A surface that mixes acidic side chains, exposed backbone and small nonpolar patches poses a threefold chemical problem: a binder has to accommodate the charges, replace the water on any peptide groups it buries, and fit the hydrophobic contours. The site considered here is such a surface, on a GIY-YIG domain-containing protein from Paenibacillus, and the binder is a nanobody. All structures and effects described come from computation, and none has been measured in the laboratory.

Target sequence: MADWSRVLPFTPESAELIPEEIGIFVFLTKQLDNRMYKVIYVEQTTNLRARYLDYVNGEEPYLLEHAINYRYVVEPKQEARDAEEKLVLTEGSPTLNLIKNGALSIN

Starting nanobody: QVQLQESGGGLVQAGGSLRLSCAVSGITLEVNAMYWYRQAPGKQRELVAIITKRGTARYADSAKGRFTISRDNTKNTVYLQMDNLKPEDTAVYYCNAVLNFKKYWGQGTQVTVSS

A model of the two together, with the target as the first chain:
């Protein structure tokens, strides 16, 4: 469906490459032994670059501790963003989303 | 340069209250999240509360319902109101900020809760 970015390292330097557009972030572990990534967080945002700077400045401490990589997609249509987010939530069961929704506890 | 200074700790009886303060310089609270951590003797430092740049608070389970994080942007100061204190809340309390992946810590303030 979406034209996702390549997998990118979660670093401060990446911020300059991220467009100031509406879209979706997916945060990932390091690559697993099976060459796949575990999704730990998905979030829509009205400004991908501004939100990335929030993450590097500690707005989501779980991401600082656990995220190694990320992907993003620019998607201006809300219906398309909602559908893609739902797919990621359903297929990935991302840990931070479950914690924030009250399905898991951070301890 | 980022500097954090905690104050307001002390000795209090169980069931009592304390308000901790963290004076902040080198960052503006309106653009950064701020944290409170604590470390009891022989234990790892643990997250107690966060206040995001938008003012949203989140708490560790051990603090929910008893502790309140807040901020005063005009004083560039973060607070932790601690109510119904228990002996297990005894620890050194640290405020913390993250800027560009780097963690900055204050020197800590001791909270001691007697039974």
């Amino acid at each position: 469906m979406a034209d996702w970015s390549r997998v990118l390292p979660f670093t401060p330097e990446s911020a300059e490459l991220i467009p100031e557009e509406i879209g979706i972030f997916v945060f990932l572990t390091k690559q697993l032994d099976n060459r796949m990534y575990k999704v730990i967080y998905v979030e829509q945002t009205t400004n991908l670059r501004a939100r990335y700077l929030d993450y590097v400045n500690g707005e989501e401490p779980y991401l600082l501790e656990h995220a190694i990589n990320y992907r993003y997609v620019v998607e201006p249509k809300q219906e398309a963003r909602d559908a893609e987010e739902k797919l990621v939530l359903t297929e990935g069961s991302p840990t931070l989303n479950l914690i924030k929704n009250g399905a898991l506890s951070i301890n | 340069q980022v500097q954090l200074q905690e104050s307001g700790g002390g000795l209090v009886q169980a069931g009592g209250s304390l308000r901790l303060s963290c004076a902040v310089s080198g960052i503006t609270l309106e653009v950064n999240a701020m944290y409170w951590y604590r470390q009891a003797p022989g234990k790892q430092r643990e997250l107690v509360a966060i206040i995001t740049k938008r003012g949203t608070a989140r708490y560790a389970d051990s603090a929910k319902g008893r502790f309140t994080i807040s901020r005063d942007n005009t004083k560039n100061t973060v607070y932790l109101q601690m109510d119904n204190l228990k002996p297990e809340d005894t620890a050194v309390y640290y405020c913390n900020a993250v800027l560009n992946f780097k963690k900055y810590w204050g020197q800590g303030t001791q909270v001691t809760v007697s039974s």

Residues are numbered sequentially along each chain, without an antibody numbering scheme. In the starting model, the binder's A33 and Y35 in CDR1 hydrogen-bond to target E59 and G58, respectively. In CDR2, K53 and R58 form salt bridges with target D54 and E60, and I50 rests on target P61. In CDR3, the backbone of N100 bonds to target N57, while F101 lies against target F10, T11, P12, V56 and L64. Each mutant is made from, and compared with, the parent sequence, meaning the best design up to that point.

Y35F with F101Y is predicted to impair binding severely. The substitutions remove the hydroxyl that bonds to the backbone of target G58 and add one at the largely nonpolar patch around target P12 and V56. Either could be costly, but the mutant has no reliable modelled pose in which to check.

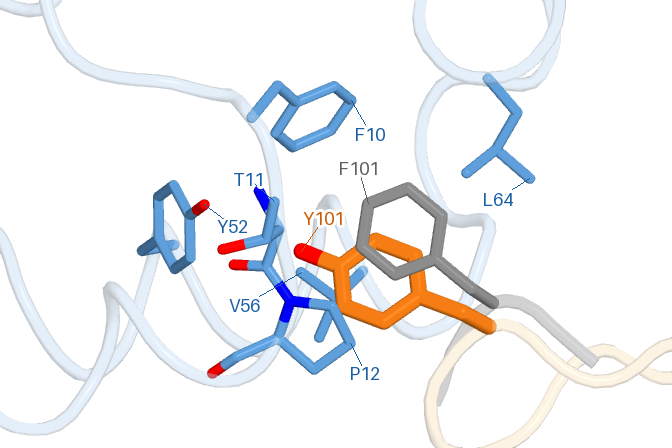
F101Y laid onto the parent's pose near target F10, P12, V56 and L64, with the old side chain in gray, the new one in orange and target residues in blue. In every panel, a dashed line is a polar contact in that particular model; only those that persist from model to model count as bonds in the text.

For A33T with R54S, predicted affinity is far lower. Serine would relieve the repulsion between binder R54 and target R51, while the branched threonine may crowd the spot where A33 meets target E59. The complex is too uncertain to confirm either effect.

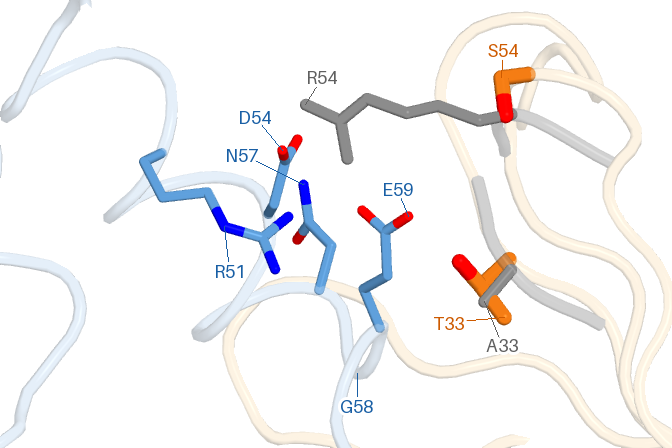
A33T and R54S, shown with target R51, D54, N57, G58 and E59.

Predicted affinity decreases sharply with A33D and N100V, and no dependable pose emerges. Aspartate would put a negative charge against target E59, a plausible source of repulsion. Valine may also disturb the stretch of CDR3 where N100 touches target P12 and bonds to target N57.

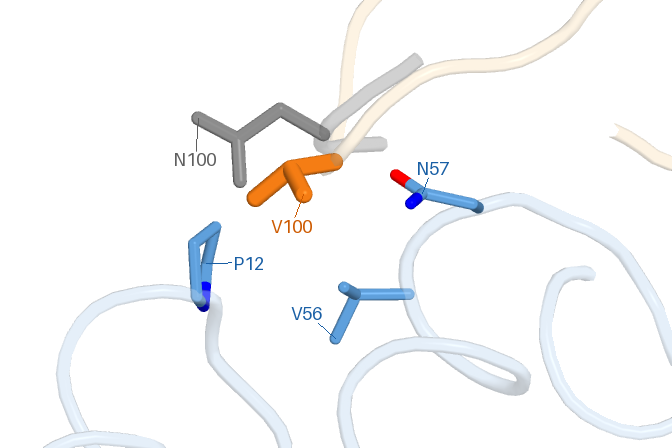
N100V laid onto the parent's pose beside target P12, V56 and N57.

The mutant carrying N32D and T52D has a much lower predicted affinity. Both original residues lie at the edge of contact with target E59, so two new carboxylates there would probably be repelled. This is inferred from the parent, since the mutant cannot be placed with confidence.

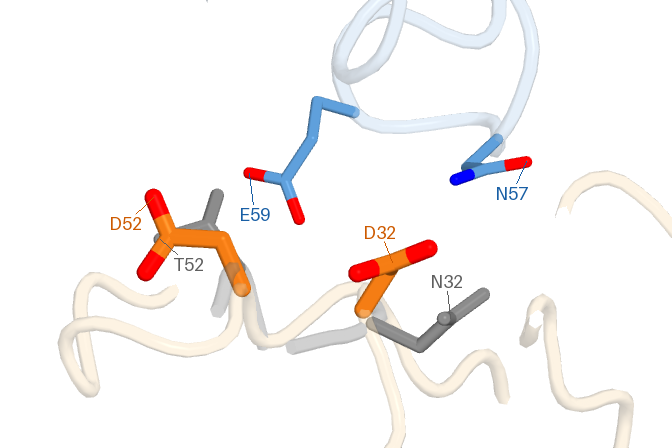
T52D and N32D laid onto the parent's pose near target N57 and E59.

Together, K53R and F101Y are predicted to impair binding greatly. Arginine keeps the charge that pairs with target D54 but changes its reach, and tyrosine again brings a hydroxyl to the nonpolar patch. No trustworthy pose is available, though a second poor result with Y101 casts suspicion on it.

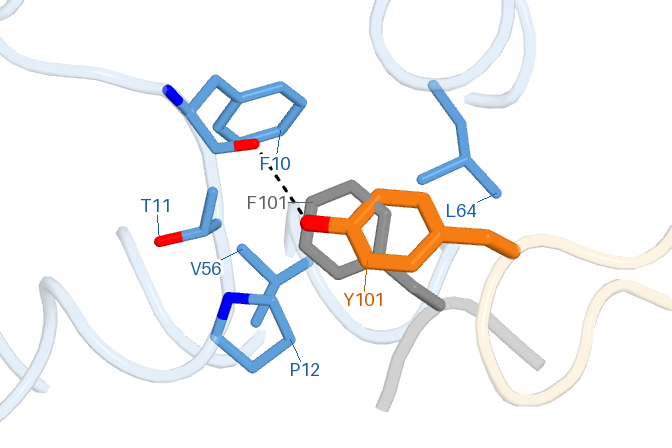
F101Y among target F10, T11, P12, V56 and L64.

With K53Y and F101V, predicted affinity is far below that of the parent sequence. Tyrosine cannot keep the salt bridge to target D54, and valine may be too short to cover the patch that F101 occupies. The binding geometry is unresolved, so both explanations are tentative.

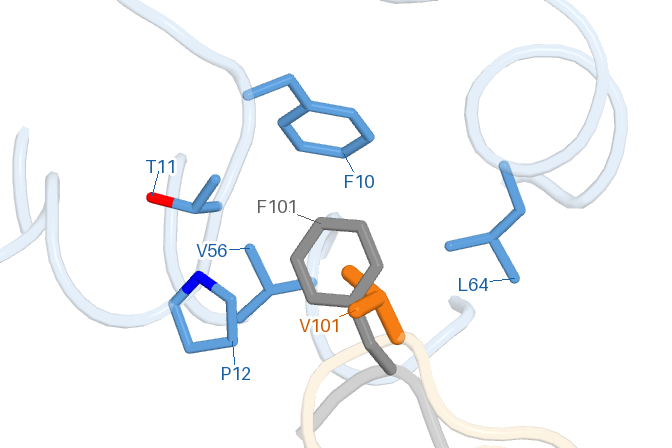
F101V facing target F10, T11, P12, V56 and L64.

N32G with F101I is predicted to improve binding. Isoleucine touches the same target residues as phenylalanine and keeps the main-chain hydrogen bond with target V56, so an aromatic ring appears unnecessary. G32 only grazes target N57. The binder shifts: its A33 leaves target E59 to lie on target G58 and bond backbone to backbone with target N57, while its I50 gains contact with E59. Glycine may allow this settling, although the two substitutions cannot be separated. Both enter the parent sequence.

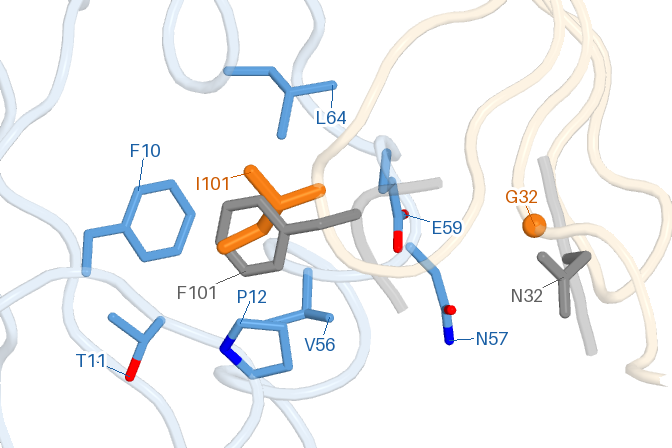
F101I and N32G, with target F10, P12, V56, N57, E59 and L64.

Y35F with Y59F leaves predicted affinity essentially unchanged, and neither is kept. F35 still rests on target P61 but cannot bond to the backbone of target G58, and F59 gives up a marginal contact with target A103. In the shifted pose, binder R58 loses its salt bridge to target E60, while binder T52 and R54 gain hydrogen bonds to target E59. Gains and losses may roughly cancel.

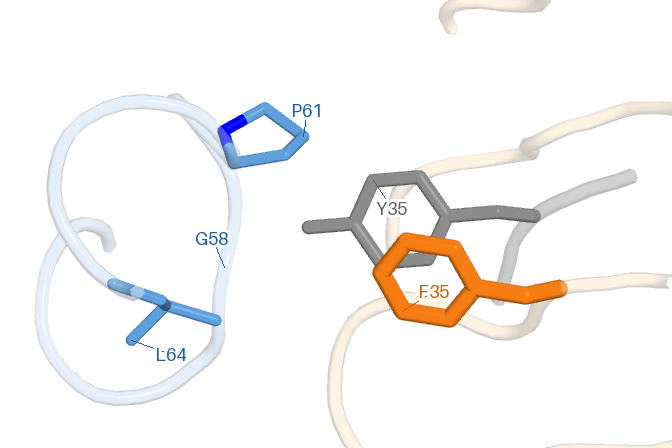
Y35F beside target G58, P61 and L64.

Predicted affinity decreases with I50L, A57L and V98L. L50 keeps target P61 but loses E59, L98 keeps target N57 and L64 but loses G58, and binder L57 makes no lasting contact. The pose moves, and binder Y35 loses its hold on target G58 and P61. The leucines may fit less snugly than the β-branched residues at 50 and 98, a cost that new CDR2 hydrogen bonds to target E59 apparently do not repay.

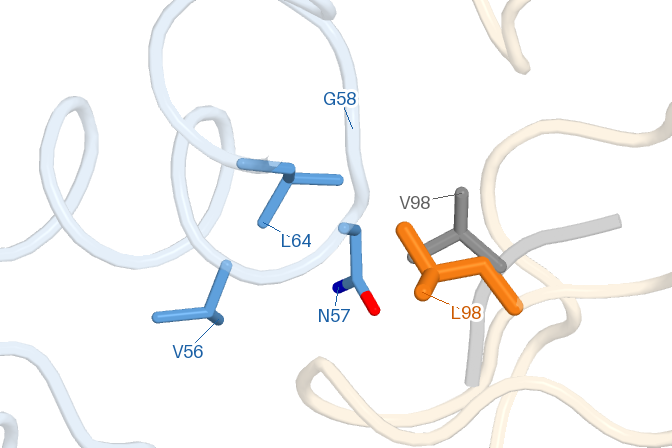
V98L with target V56, N57, G58 and L64.

The combination of K53R, I101K and K103D is predicted to impair binding severely. Lysine at 101 would bring a charge onto the nonpolar patch, and aspartate at 103 would turn a salt bridge with target E65 into a repulsion. Both are likelier causes than the change at 53, which now only brushes target N57, but the mutant yields no credible pose.

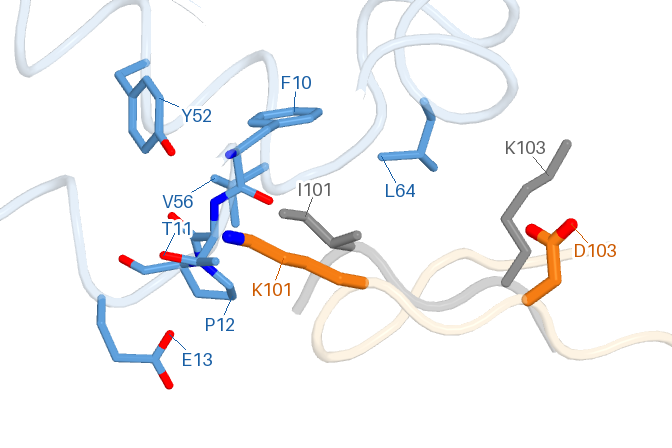
I101K and K103D laid onto the parent's pose near target F10, P12, E13, V56 and L64.

For L29S with R58Y, predicted affinity is higher. Binder position 29 has no stable target contact before or after. Y58 trades the arginine's bonds to target E59 and E60 for packing against target P61, and aromatic rings generally sit well on proline. As the pose shifts, binder T52 engages target E59 and P61, and binder Y35 loses its contacts with target G58 and P61. R58Y is the more plausible contributor, though it is not tested alone. Both substitutions are carried forward.

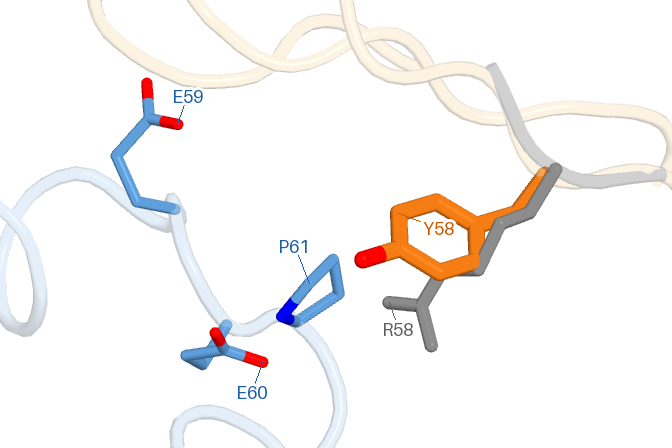
R58Y, with the old binder laid onto the new pose, near target E59, E60 and P61.

Predicted affinity increases with K53R, I101L and K103R, and all three join the parent sequence. R53 lies against target N57, whereas K53 made a backbone hydrogen bond to target E59. L101 keeps the contacts with target F10, T11, P12 and V56, and R103 keeps the salt bridge to target E65. Such similar contacts do not reveal the source of the gain. K53R also appears in two earlier, much poorer mutants, so their other substitutions or their different parents probably matter.

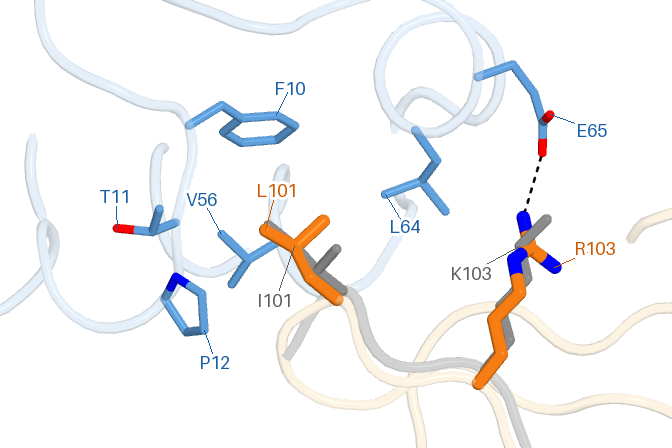
I101L and K103R with target F10, P12, V56, L64 and E65.

The mutant with V31I, L99I and K102V has a lower predicted affinity. Binder positions 31 and 102 make no persistent target contact in either form, and position 99 loses only a glancing touch on target V56. The contacts do not explain the decrease; altered loop shape is one possibility.

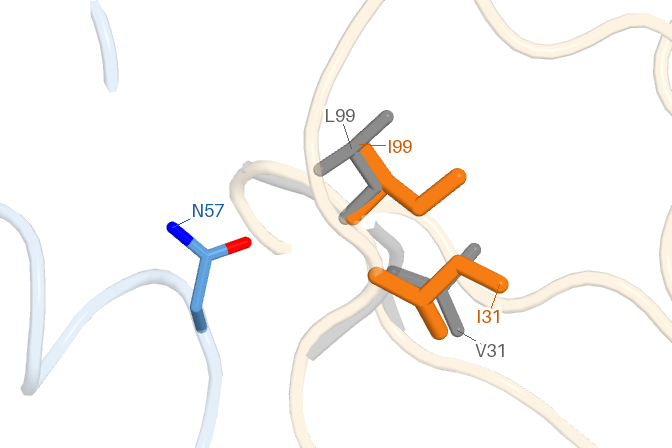
L99I and V31I, shown with target N57.

T52S with N100D is predicted to impair binding greatly. Serine keeps a hydroxyl for target E59 but lacks the methyl group that may help T52 pack against target E59 and P61. Aspartate adds negative charge facing a generally acidic site. Without a reliable pose, the cost cannot be assigned to either.

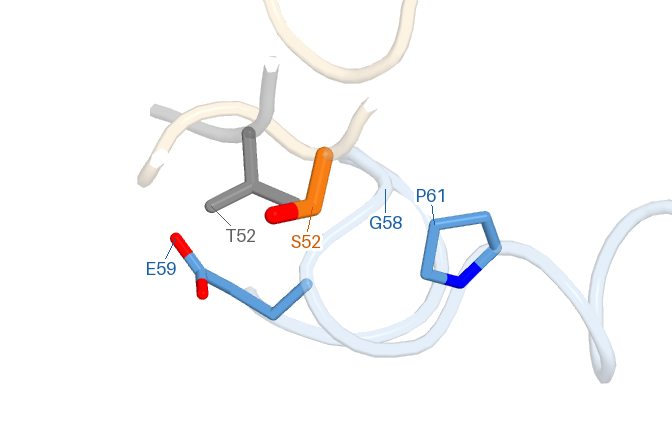
T52S next to target G58, E59 and P61.

With R54Y and R103Y, predicted affinity is far lower and the binder's placement becomes uncertain. In the parent, binder R54 pairs with target D54 despite the nearby target R51, and binder R103 pairs with target E65. Neutral tyrosines can form neither salt bridge, which probably accounts for the result.

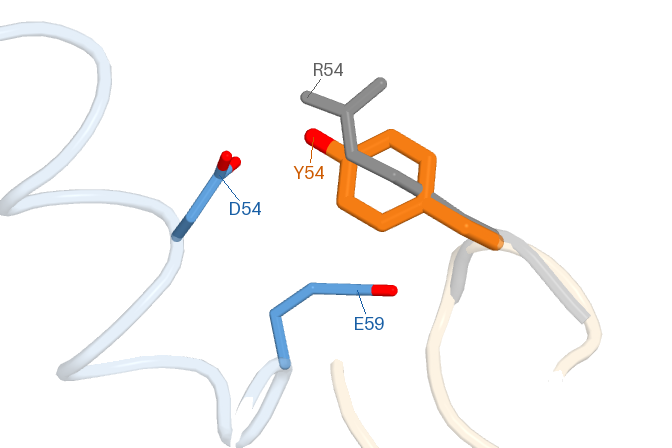
R54Y laid onto the parent's pose near target D54 and E59.

Predicted affinity decreases steeply with G32A and I50V. A32 presses on target N57, which glycine only skims, and V50 still reaches target P61. Binder R53 leaves N57 for a salt bridge with target D54, binder R54 loses its packing on target E59, and binder Y35 gains contact with target P61 and L64. These exchanges do not clearly explain so large a loss, though the added methyl at 32 may crowd a close fit.

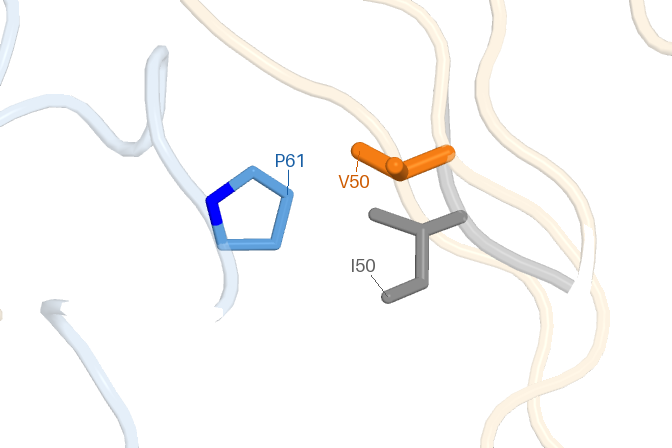
I50V against target P61.

A33P with R103K gives a much lower predicted affinity. Proline has no amide hydrogen, and the main-chain bond from position 33 to target N57 disappears. Binder V98 also loses target N57 and L64, and binder N100 loses target P12. Lysine retains the salt bridge to target E65, as in earlier parents, so proline is the likelier cause.

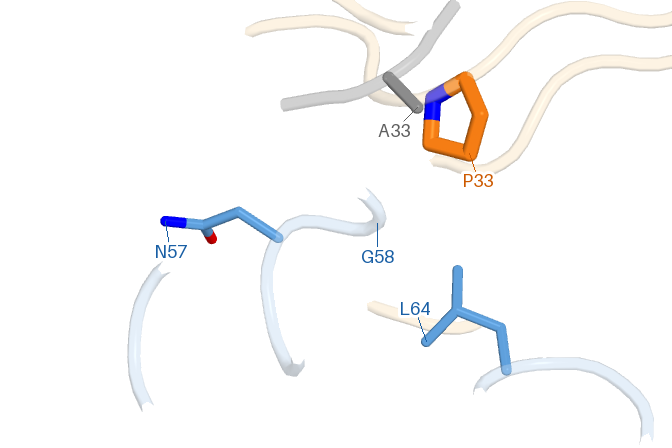
A33P beside target N57, G58 and L64.

Together, L99I and N100D are predicted to impair binding severely. D100 still touches target P12, but its backbone no longer bonds to target N57, and binder I99 and R53 also lose touch with N57. Weaker engagement of that residue may be responsible. Each substitution also occurs in another unfavorable mutant, but neither is isolated.

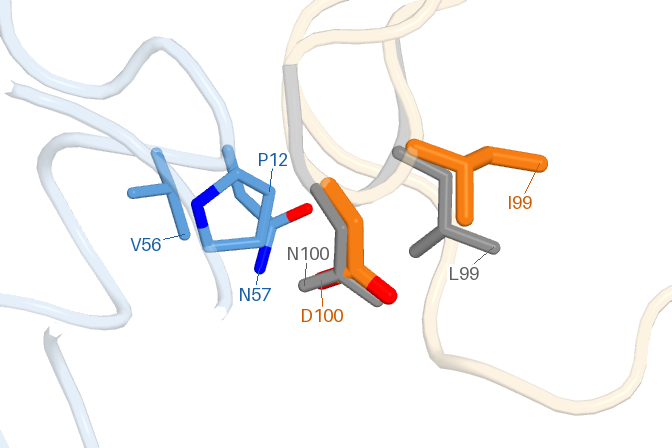
N100D and L99I with target P12, V56 and N57.

For I50M with R53W, predicted affinity is far lower. Methionine replaces a compact, branched contact on target P61 with a flexible chain, and tryptophan puts a bulky neutral ring where arginine lies along target N57. Poor fit or lost positive charge could be the reason, but the modelled complex is too uncertain to tell.

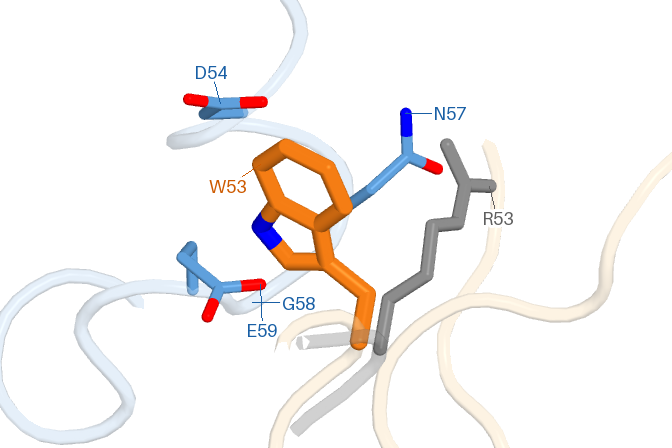
R53W laid onto the parent's pose near target D54, N57, G58 and E59.

The best design overall carries L29S, N32G, K53R, R58Y, F101L (by way of isoleucine) and K103R. Its interface is modelled with confidence, and its predicted affinity is far higher than that of the starting nanobody.

Final sequence: QVQLQESGGGLVQAGGSLRLSCAVSGITSEVGAMYWYRQAPGKQRELVAIITRRGTAYYADSAKGRFTISRDNTKNTVYLQMDNLKPEDTAVYYCNAVLNLKRYWGQGTQVTVSS

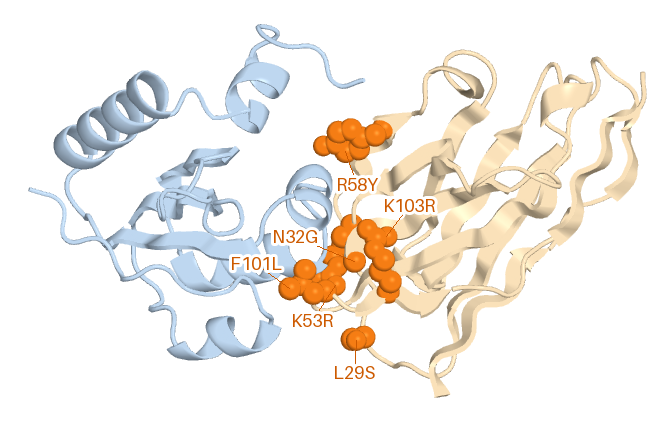
The whole final complex, with the target in pale blue, the binder in pale orange and the side chains that differ from the start as orange spheres.

Because substitutions always come in groups here, preferences at single positions are inferences. The predictions favor a binder that covers two nonpolar areas. Leucine or isoleucine at 101 suits the patch formed by target F10, T11, P12 and V56, with binder V98 on target L64 nearby, while binder I50, T52 and Y58 gather around target P61. Between these areas, the binder's backbone at 33 and 100 bonds to target N57, and at 101 to target V56, an arrangement that goes with glycine at 32, alanine at 33 and asparagine at 100. The target's acids are met by the hydroxyl of binder T52 at E59 and by positive side chains at binder 54 and 103, which pair with D54 and E65; a further arginine at 53 lies along target N57.

The predictions disfavor mutants that add aspartate facing this acidic site, remove the positive charges at 54 and 103, or put tyrosine, lysine or the shorter valine at 101. They also argue against replacing I50, enlarging G32 or A33, or introducing proline where the binder's backbone needs to donate a hydrogen bond.